Nanobody substitutions against a Bacillales YCII-related domain

The target is a YCII-related domain-containing protein from Bacillales: MKTYVAFLSMLDEEKSAQFRGEHLAYLEQMNKDGHIFAYGRFQDGSGGMVIYQAETLDEAKGYATADPFIKKGARKLDIKEWAMTPGAVQ

The starting nanobody, numbered sequentially along its chain: EVQLVESGGGLVQPGGSLTLSCAASGFTVGDPYRAWYRQAPGKKRELVAGIISLGYPHYMDSVKGRFTISRDNAKNSVYLQMNSLRAEDTAVYYCARRVPPPGSRIGSYISWGQGTLVTVSS

Backbone model:
């Protein structure tokens, strides 16, 4: 199991506002299904970040491209495998 | 525990089609993730296609446009429609499920079926 960081940079503010509800519902379900390590928006409004758990990049890209923000062109996707070192005590 | 049973493999000519099926026992609807993997002789097992509970699929590049994964949650089943088959698609195909342990952000496990052989040959 590997960690993939999906950066969702702002492309279209109008589409982001329009599809925000669907985006959050998608992330909620993906989190319940165990595909997400963490996610959140950047407070400066530049976009957000979703951290997926997957075995391969193709799998992680599948998760990220199914996000309504990406499907509808509201955000730009940049996704990278992350050699995460955990820092917080669980 | 959940058991996975694949069916539908066989011998097919290049350009032909097959539909693989995978039934899961001992589990109800809502399985977060189902997938098909394959392993050719002398090669590592590789992801072919996967599908999440919401029904969104993903594919390895070499099968995009030729293979379609789908799921029927009421029957606890997933399917792989394979079209335009090529010799390089010859492999044992395994259906798989992956579920992270409850209360853990790290670690998931994969449960495999026994596999079904697909041979693409004239």
């Amino acid at each position: 199991m590997k960690t993939y960081v999906a950066f969702l940079s702002m492309l279209d503010e109008e589409k982001s506002a329009q599809f925000r509800g669907e985006h959050l519902a998608y992330l909620e379900q993906m989190n319940k299904d165990g595909h997400i390590f963490a996610y959140g928006r950047f407070q400066d409004g530049s976009g957000g970040m979703v951290i997926y758990q997957a075995e391969t990049l193709d799998e992680a890209k599948g998760y990220a491209t199914a996000d309504p923000f990406i499907k509808k062109g509201a955000r730009k996707l940049d996704i990278k495998e992350w050699a995460m070192t955990p820092g917080a005590v669980q | 525990e959940v058991q996975l049973v694949e069916s539908g493999g066989g011998l097919v000519q290049p350009g032909g089609s097959l539909t693989l099926s995978c039934a899961a026992s001992g589990f109800t609807v809502g399985d977060p993730y189902r997938a098909w993997y394959r392993q050719a002789p002398g090669k590592k097992r590789e992801l072919v296609a996967g599908i999440i509970s919401l029904g969104y699929p993903h594919y390895m590049d070499s099968v995009k446009g030729r293979f379609t994964i789908s799921r029927d949650n009421a029957k606890n089943s997933v399917y792989l429609q394979m079209n335009s088959l090529r010799a390089e698609d010859t492999a044992v195909y395994y259906c798989a499920r992956r579920v992270p342990p409850p209360g853990s952000r790290i670690g998931s496990y994969i449960s495999w079926g026994q596999g079904t052989l697909v041979t693409v040959s004239s």

All structures and outcomes here come from computation, and none is measured in an experiment.

Problem: What does Arg98Leu + Pro100Gly do in the nanobody's CDR3 loop?

Solution: Predicted binding is reduced. In the parent sequence, Arg98 forms a salt bridge with target Glu59 and hydrogen-bonds to target Tyr63, while Pro100 rests on target Gly34. Leucine can make neither polar bond, glycine may loosen the loop, and the mutant cannot be placed reliably.

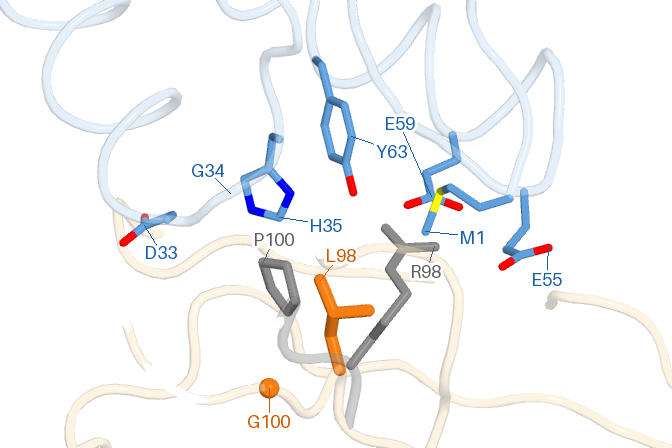
Arg98Leu + Pro100Gly is overlaid on the parent pose, with old side chains gray, new ones orange and target residues, including Gly34, Glu59 and Tyr63, blue. Throughout, dashed lines are the polar contacts of just the one model drawn; the text goes by what most predictions agree on, which may be fewer bonds.

Problem: How does Ile52Leu + Arg98Ser, spanning CDR2 and CDR3, fare?

Solution: The calculation disfavors it. Ile52 normally nestles against target Met30, His35 and Tyr63. Reshaping it while removing Arg98's charge leaves the binding geometry uncertain, and either substitution could be responsible.

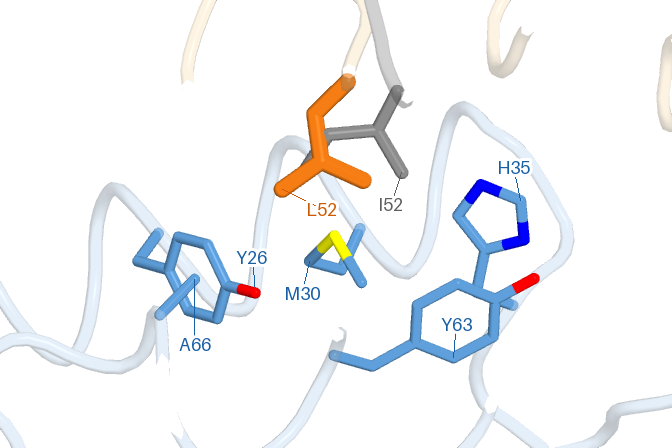
Ile52Leu appears beside target Met30, His35 and Tyr63.

Problem: What about Ile106Arg in CDR3?

Solution: Predicted binding is essentially unchanged. Isoleucine grazes target Gln53, whereas arginine lies against target Phe37. Contacts come and go elsewhere, perhaps cancelling out, and the parent sequence stays.

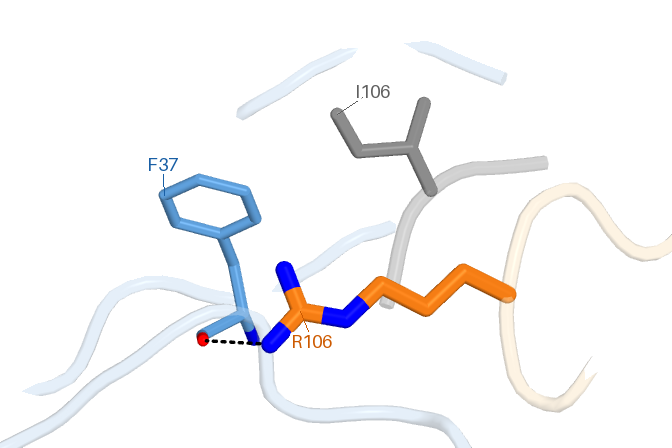
Ile106Arg is shown with target Phe37, the parent overlaid on the mutant pose.

Problem: What follows from His58Tyr in CDR2?

Solution: Predicted affinity is lower. His58 fits against target Glu59, Gly62 and Tyr63. The larger ring may crowd this helix, though no dependable model of the mutant confirms it.

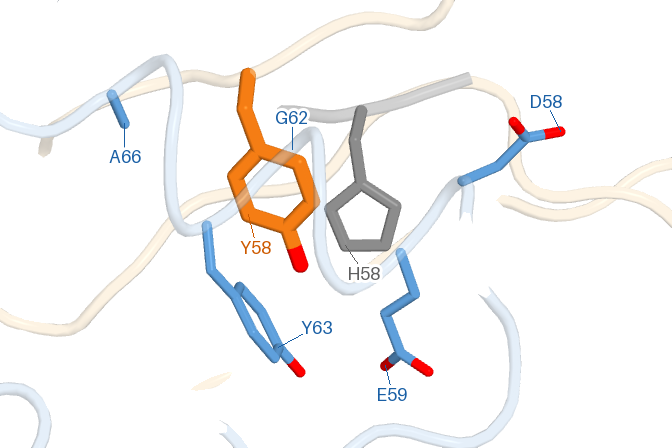
His58Tyr appears near target Glu59, Gly62 and Tyr63.

Problem: What does Arg98Ile do alone?

Solution: It is expected to hurt. The mutant's placement is unclear, but isoleucine cannot reproduce the bonds to target Glu59 and Tyr63, suggesting that this acidic spot prefers a positive partner.

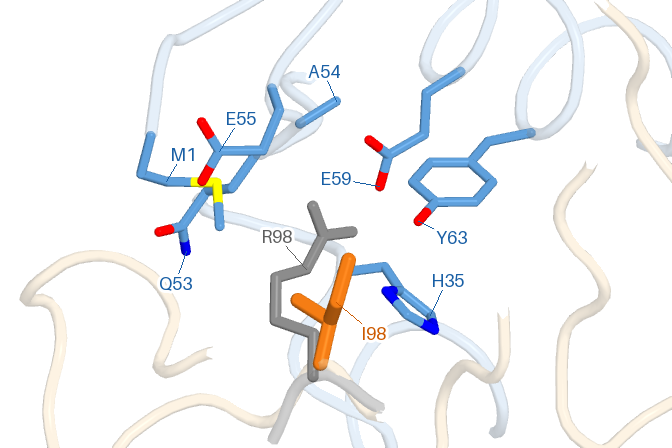
Arg98Ile is overlaid on the parent pose near target Glu55, Glu59 and Tyr63.

Problem: How does Tyr33Val + Ser53Ala, in CDR1 and CDR2, compare?

Solution: Predicted affinity stays about level, and the pair is not kept. Valine only brushes target His35, Glu59 and Tyr63, where tyrosine packs, and alanine loses serine's hydrogen bond to target Asp33. New contacts from nanobody Tyr37 and Arg98 to target Glu55 may compensate.

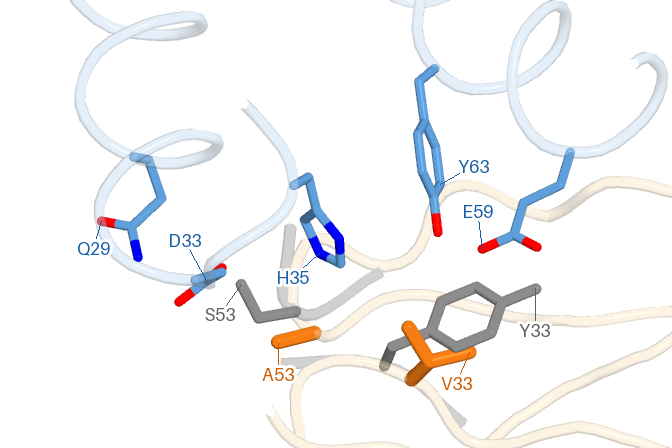
Tyr33Val + Ser53Ala is shown with target Asp33, His35, Glu59 and Tyr63.

Problem: What happens with Ile52Phe + Arg98Gln?

Solution: The result is a predicted loss, with no trustworthy binding geometry. Phenylalanine may be too bulky beside target Met30 and Tyr63, and neutral glutamine cannot keep the salt bridge to target Glu59.

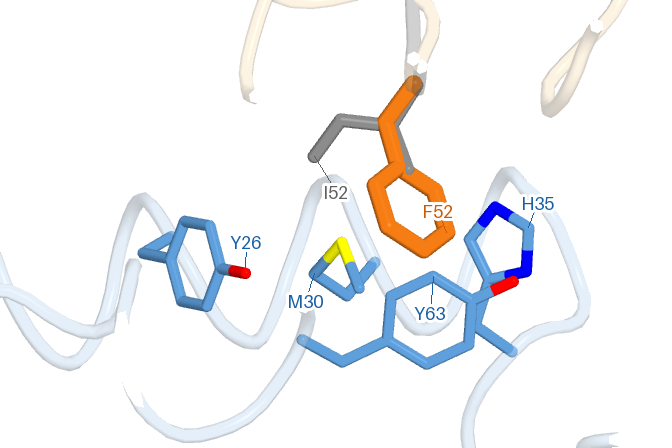
Ile52Phe is overlaid on the parent pose beside target Met30, His35 and Tyr63.

Problem: What happens with Tyr33Asn + Arg98Lys?

Solution: Predicted affinity is much higher, and this mutant becomes the parent sequence. Asn33 replaces aromatic packing with hydrogen bonds to target Glu59 and Tyr63. Lys98 gives up arginine's contacts with target Met1 and Tyr63 but forms salt bridges with both Glu55 and Glu59. The pair plausibly suits this acidic patch better, although the credit cannot be divided here.

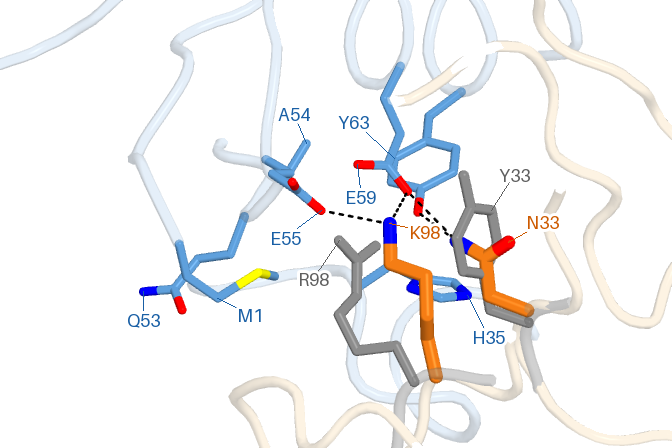
Tyr33Asn + Arg98Lys appears with target His35, Glu55, Glu59 and Tyr63.

Problem: Where does Ser53Tyr + Tyr56Leu in CDR2 lead?

Solution: It brings a large predicted loss. The substitutions remove the serine that bonds to target Asp33 and the ring that leans on target Tyr26 and Ala66. Without a reliable mutant structure, the cause remains open.

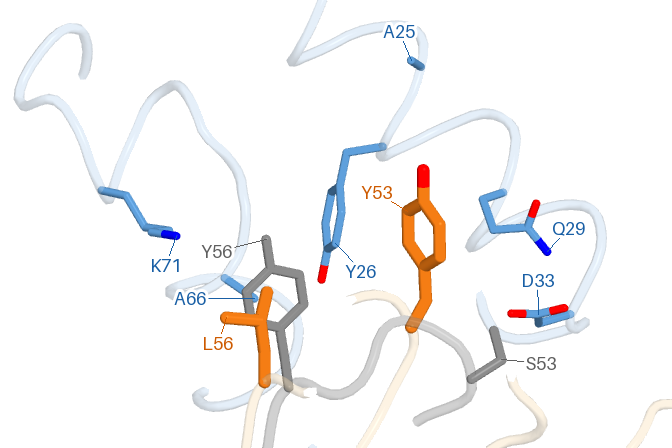
Ser53Tyr + Tyr56Leu is shown near target Tyr26, Asp33 and Ala66.

Problem: What is the effect of Ile52Thr + Arg105Gly, in CDR2 and CDR3?

Solution: Predicted binding is reduced. Threonine keeps contact with target Tyr63 but loses Met30, probably weakening a hydrophobic patch. Position 105 only skims the target before and after, while nanobody Asn33 trades its bond to target Glu59 for one to His35.

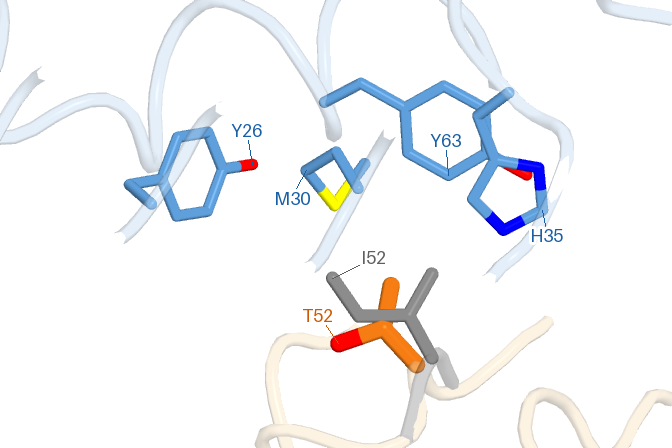
Ile52Thr appears beside target Tyr26, Met30 and Tyr63.

Problem: How does Asn33Ser + Ser108Ile, in CDR1 and CDR3, fare?

Solution: The calculation favors it, and both substitutions are carried forward. Ser33 hydrogen-bonds to target His35 instead of Glu59 and Tyr63. Ile108 retains the contact with target Met1 and also reaches Gly34, while nanobody Pro100 regains contact with that glycine. Added nonpolar packing may contribute, but neither substitution is tested alone.

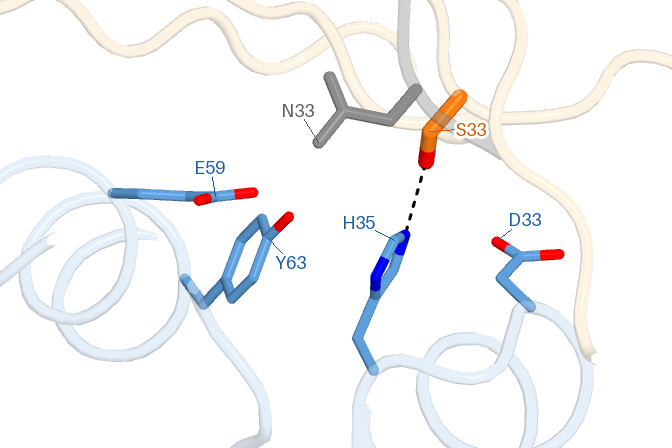
Asn33Ser is shown with target His35, Glu59 and Tyr63.

Problem: What about Tyr59Trp + Arg105Lys, in CDR2 and CDR3?

Solution: This pair is expected to hurt. Either ring at position 59 hardly reaches target Asp58. Arg105, however, now hydrogen-bonds to the backbone of target Phe37 and uses its own backbone to bond to target Gln53. Lysine holds no lasting contact, suggesting that charge alone is insufficient here.

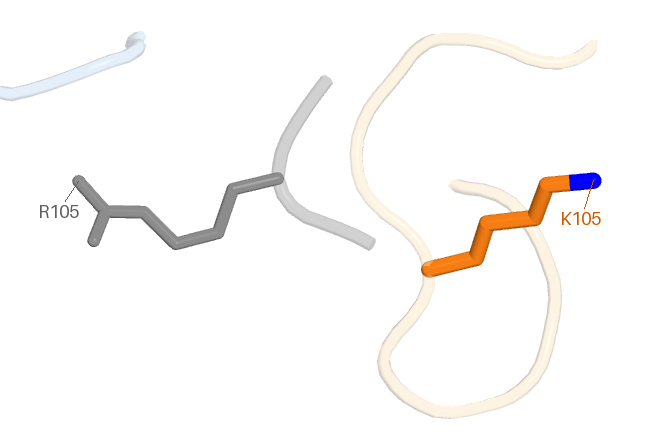
Arg105Lys is shown with the parent overlaid on the mutant pose and no target residue close enough to draw.

Problem: What does Ser53Ile + Pro100His do?

Solution: Predicted affinity is far lower. Isoleucine exchanges the hydrogen bond to target Asp33 for packing against Gln29. Histidine touches target Asp33 and Gly34 as proline does, but nanobody Arg105 and Gly107 lose their backbone bonds to target Gln53, hinting at a shifted CDR3.

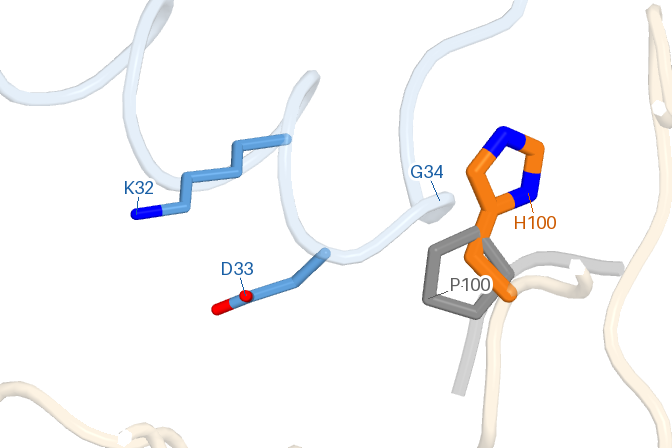
Pro100His appears beside target Lys32, Asp33 and Gly34.

Problem: What follows from Arg34Met in CDR1?

Solution: Predicted binding is improved, and Met34 joins the parent sequence. Neither side chain consistently touches the target, and nanobody Arg105 loses its bond to target Phe37, so the contacts do not explain the gain.

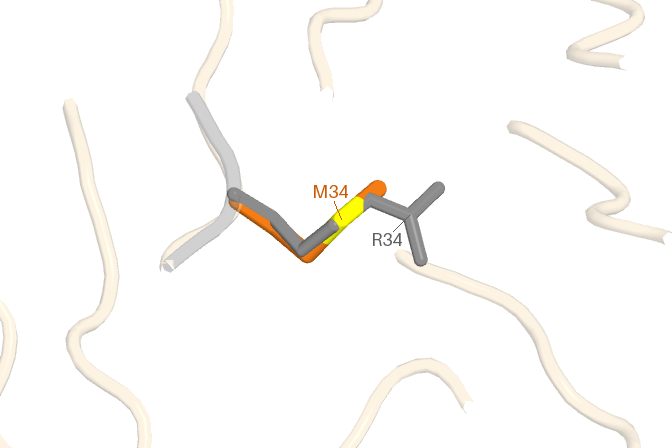
Arg34Met is shown with no target residue near enough to draw.

Problem: How does Ile108Ala + Ile110Thr in CDR3 compare?

Solution: It is disfavored by the calculation. Ile108 covers target Met1 and Gly34, whereas alanine just grazes Met1, and Thr110 loses a faint contact with target Glu55. Nanobody Arg105 also loses bonds to target Asn31 and Gln53, so the smaller residues may leave the loop less supported.

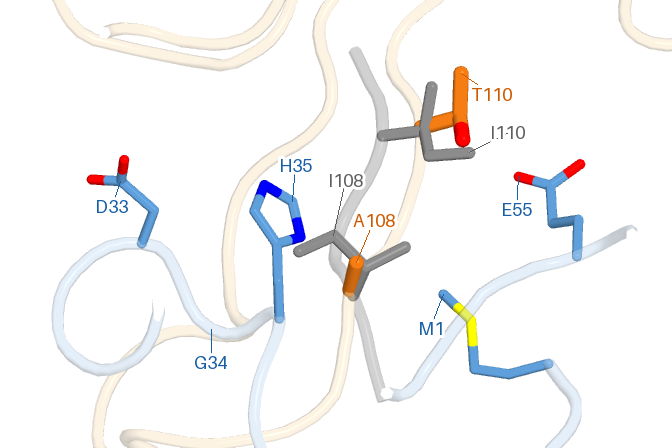
Ile108Ala + Ile110Thr appears with target Met1, Gly34 and Glu55.

Problem: What is the effect of Lys98Arg, which restores the starting residue?

Solution: It gives a predicted loss. Both residues form salt bridges with target Glu55 and Glu59. With arginine, however, nanobody Pro100 and Ile108 leave target Gly34, and nanobody Arg105 releases target Asn31. Despite added CDR2 contacts, the broader charged group may fit less well with the rest of CDR3.

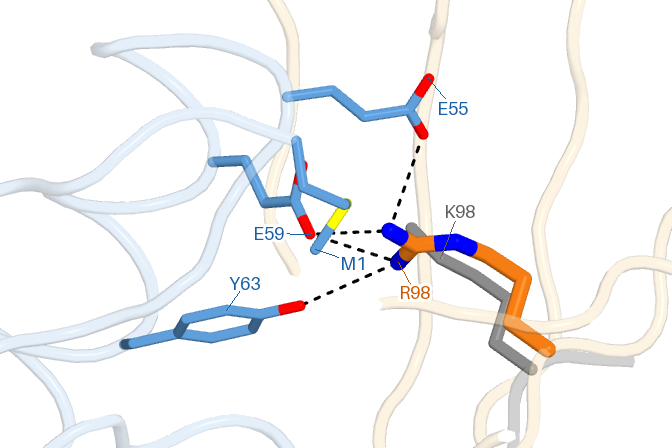
Lys98Arg is shown near target Met1, Glu55, Glu59 and Tyr63.

Problem: Where does Pro100Tyr + Ile110Asn in CDR3 lead?

Solution: Predicted binding is sharply reduced. In the parent sequence, Pro100 sits against target Asp33 and Gly34, and Ile110 brushes target Glu55. Replacing compact, rigid proline may disturb the loop, but the mutant's placement is uncertain and Asn110 could also contribute.

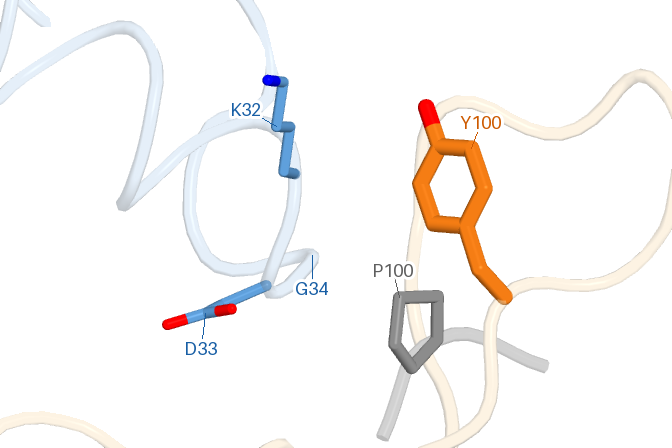
Pro100Tyr appears beside target Lys32, Asp33 and Gly34.

The best-ranked design carries Tyr33Ser + Arg34Met + Arg98Lys + Ser108Ile and has much higher predicted affinity than the start: EVQLVESGGGLVQPGGSLTLSCAASGFTVGDPSMAWYRQAPGKKRELVAGIISLGYPHYMDSVKGRFTISRDNAKNSVYLQMNSLRAEDTAVYYCARKVPPPGSRIGIYISWGQGTLVTVSS

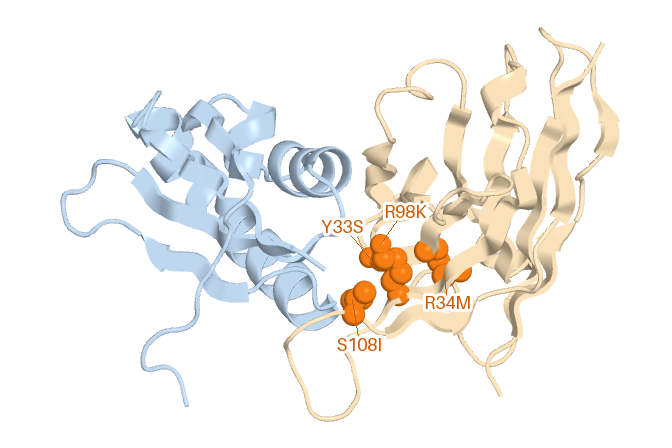
The final complex shows the target in pale blue and the nanobody in pale orange, with side chains that differ from the start as orange spheres.

Against this target, the predictions favor a positive charge at nanobody position 98, preferably lysine, facing target Glu55 and Glu59. They also favor Ile52 against target Tyr26, Met30 and Tyr63, and Ile108 over target Met1 and Gly34. Small polar residues suit positions 33 and 53, bonding to target His35 and Asp33 respectively. In CDR3, the favored design keeps Pro100 beside target Gly34, and Arg105 bonded to target Asn31 and Gln53. Except at position 98, these preferences rest on paired substitutions and are less certain.

Single substitutions also favor histidine over tyrosine at nanobody position 58, and methionine over arginine at position 34, which has no steady contact. The predictions argue against neutralizing position 98, trimming the packing isoleucines, or putting bulky side chains at positions 53 and 100.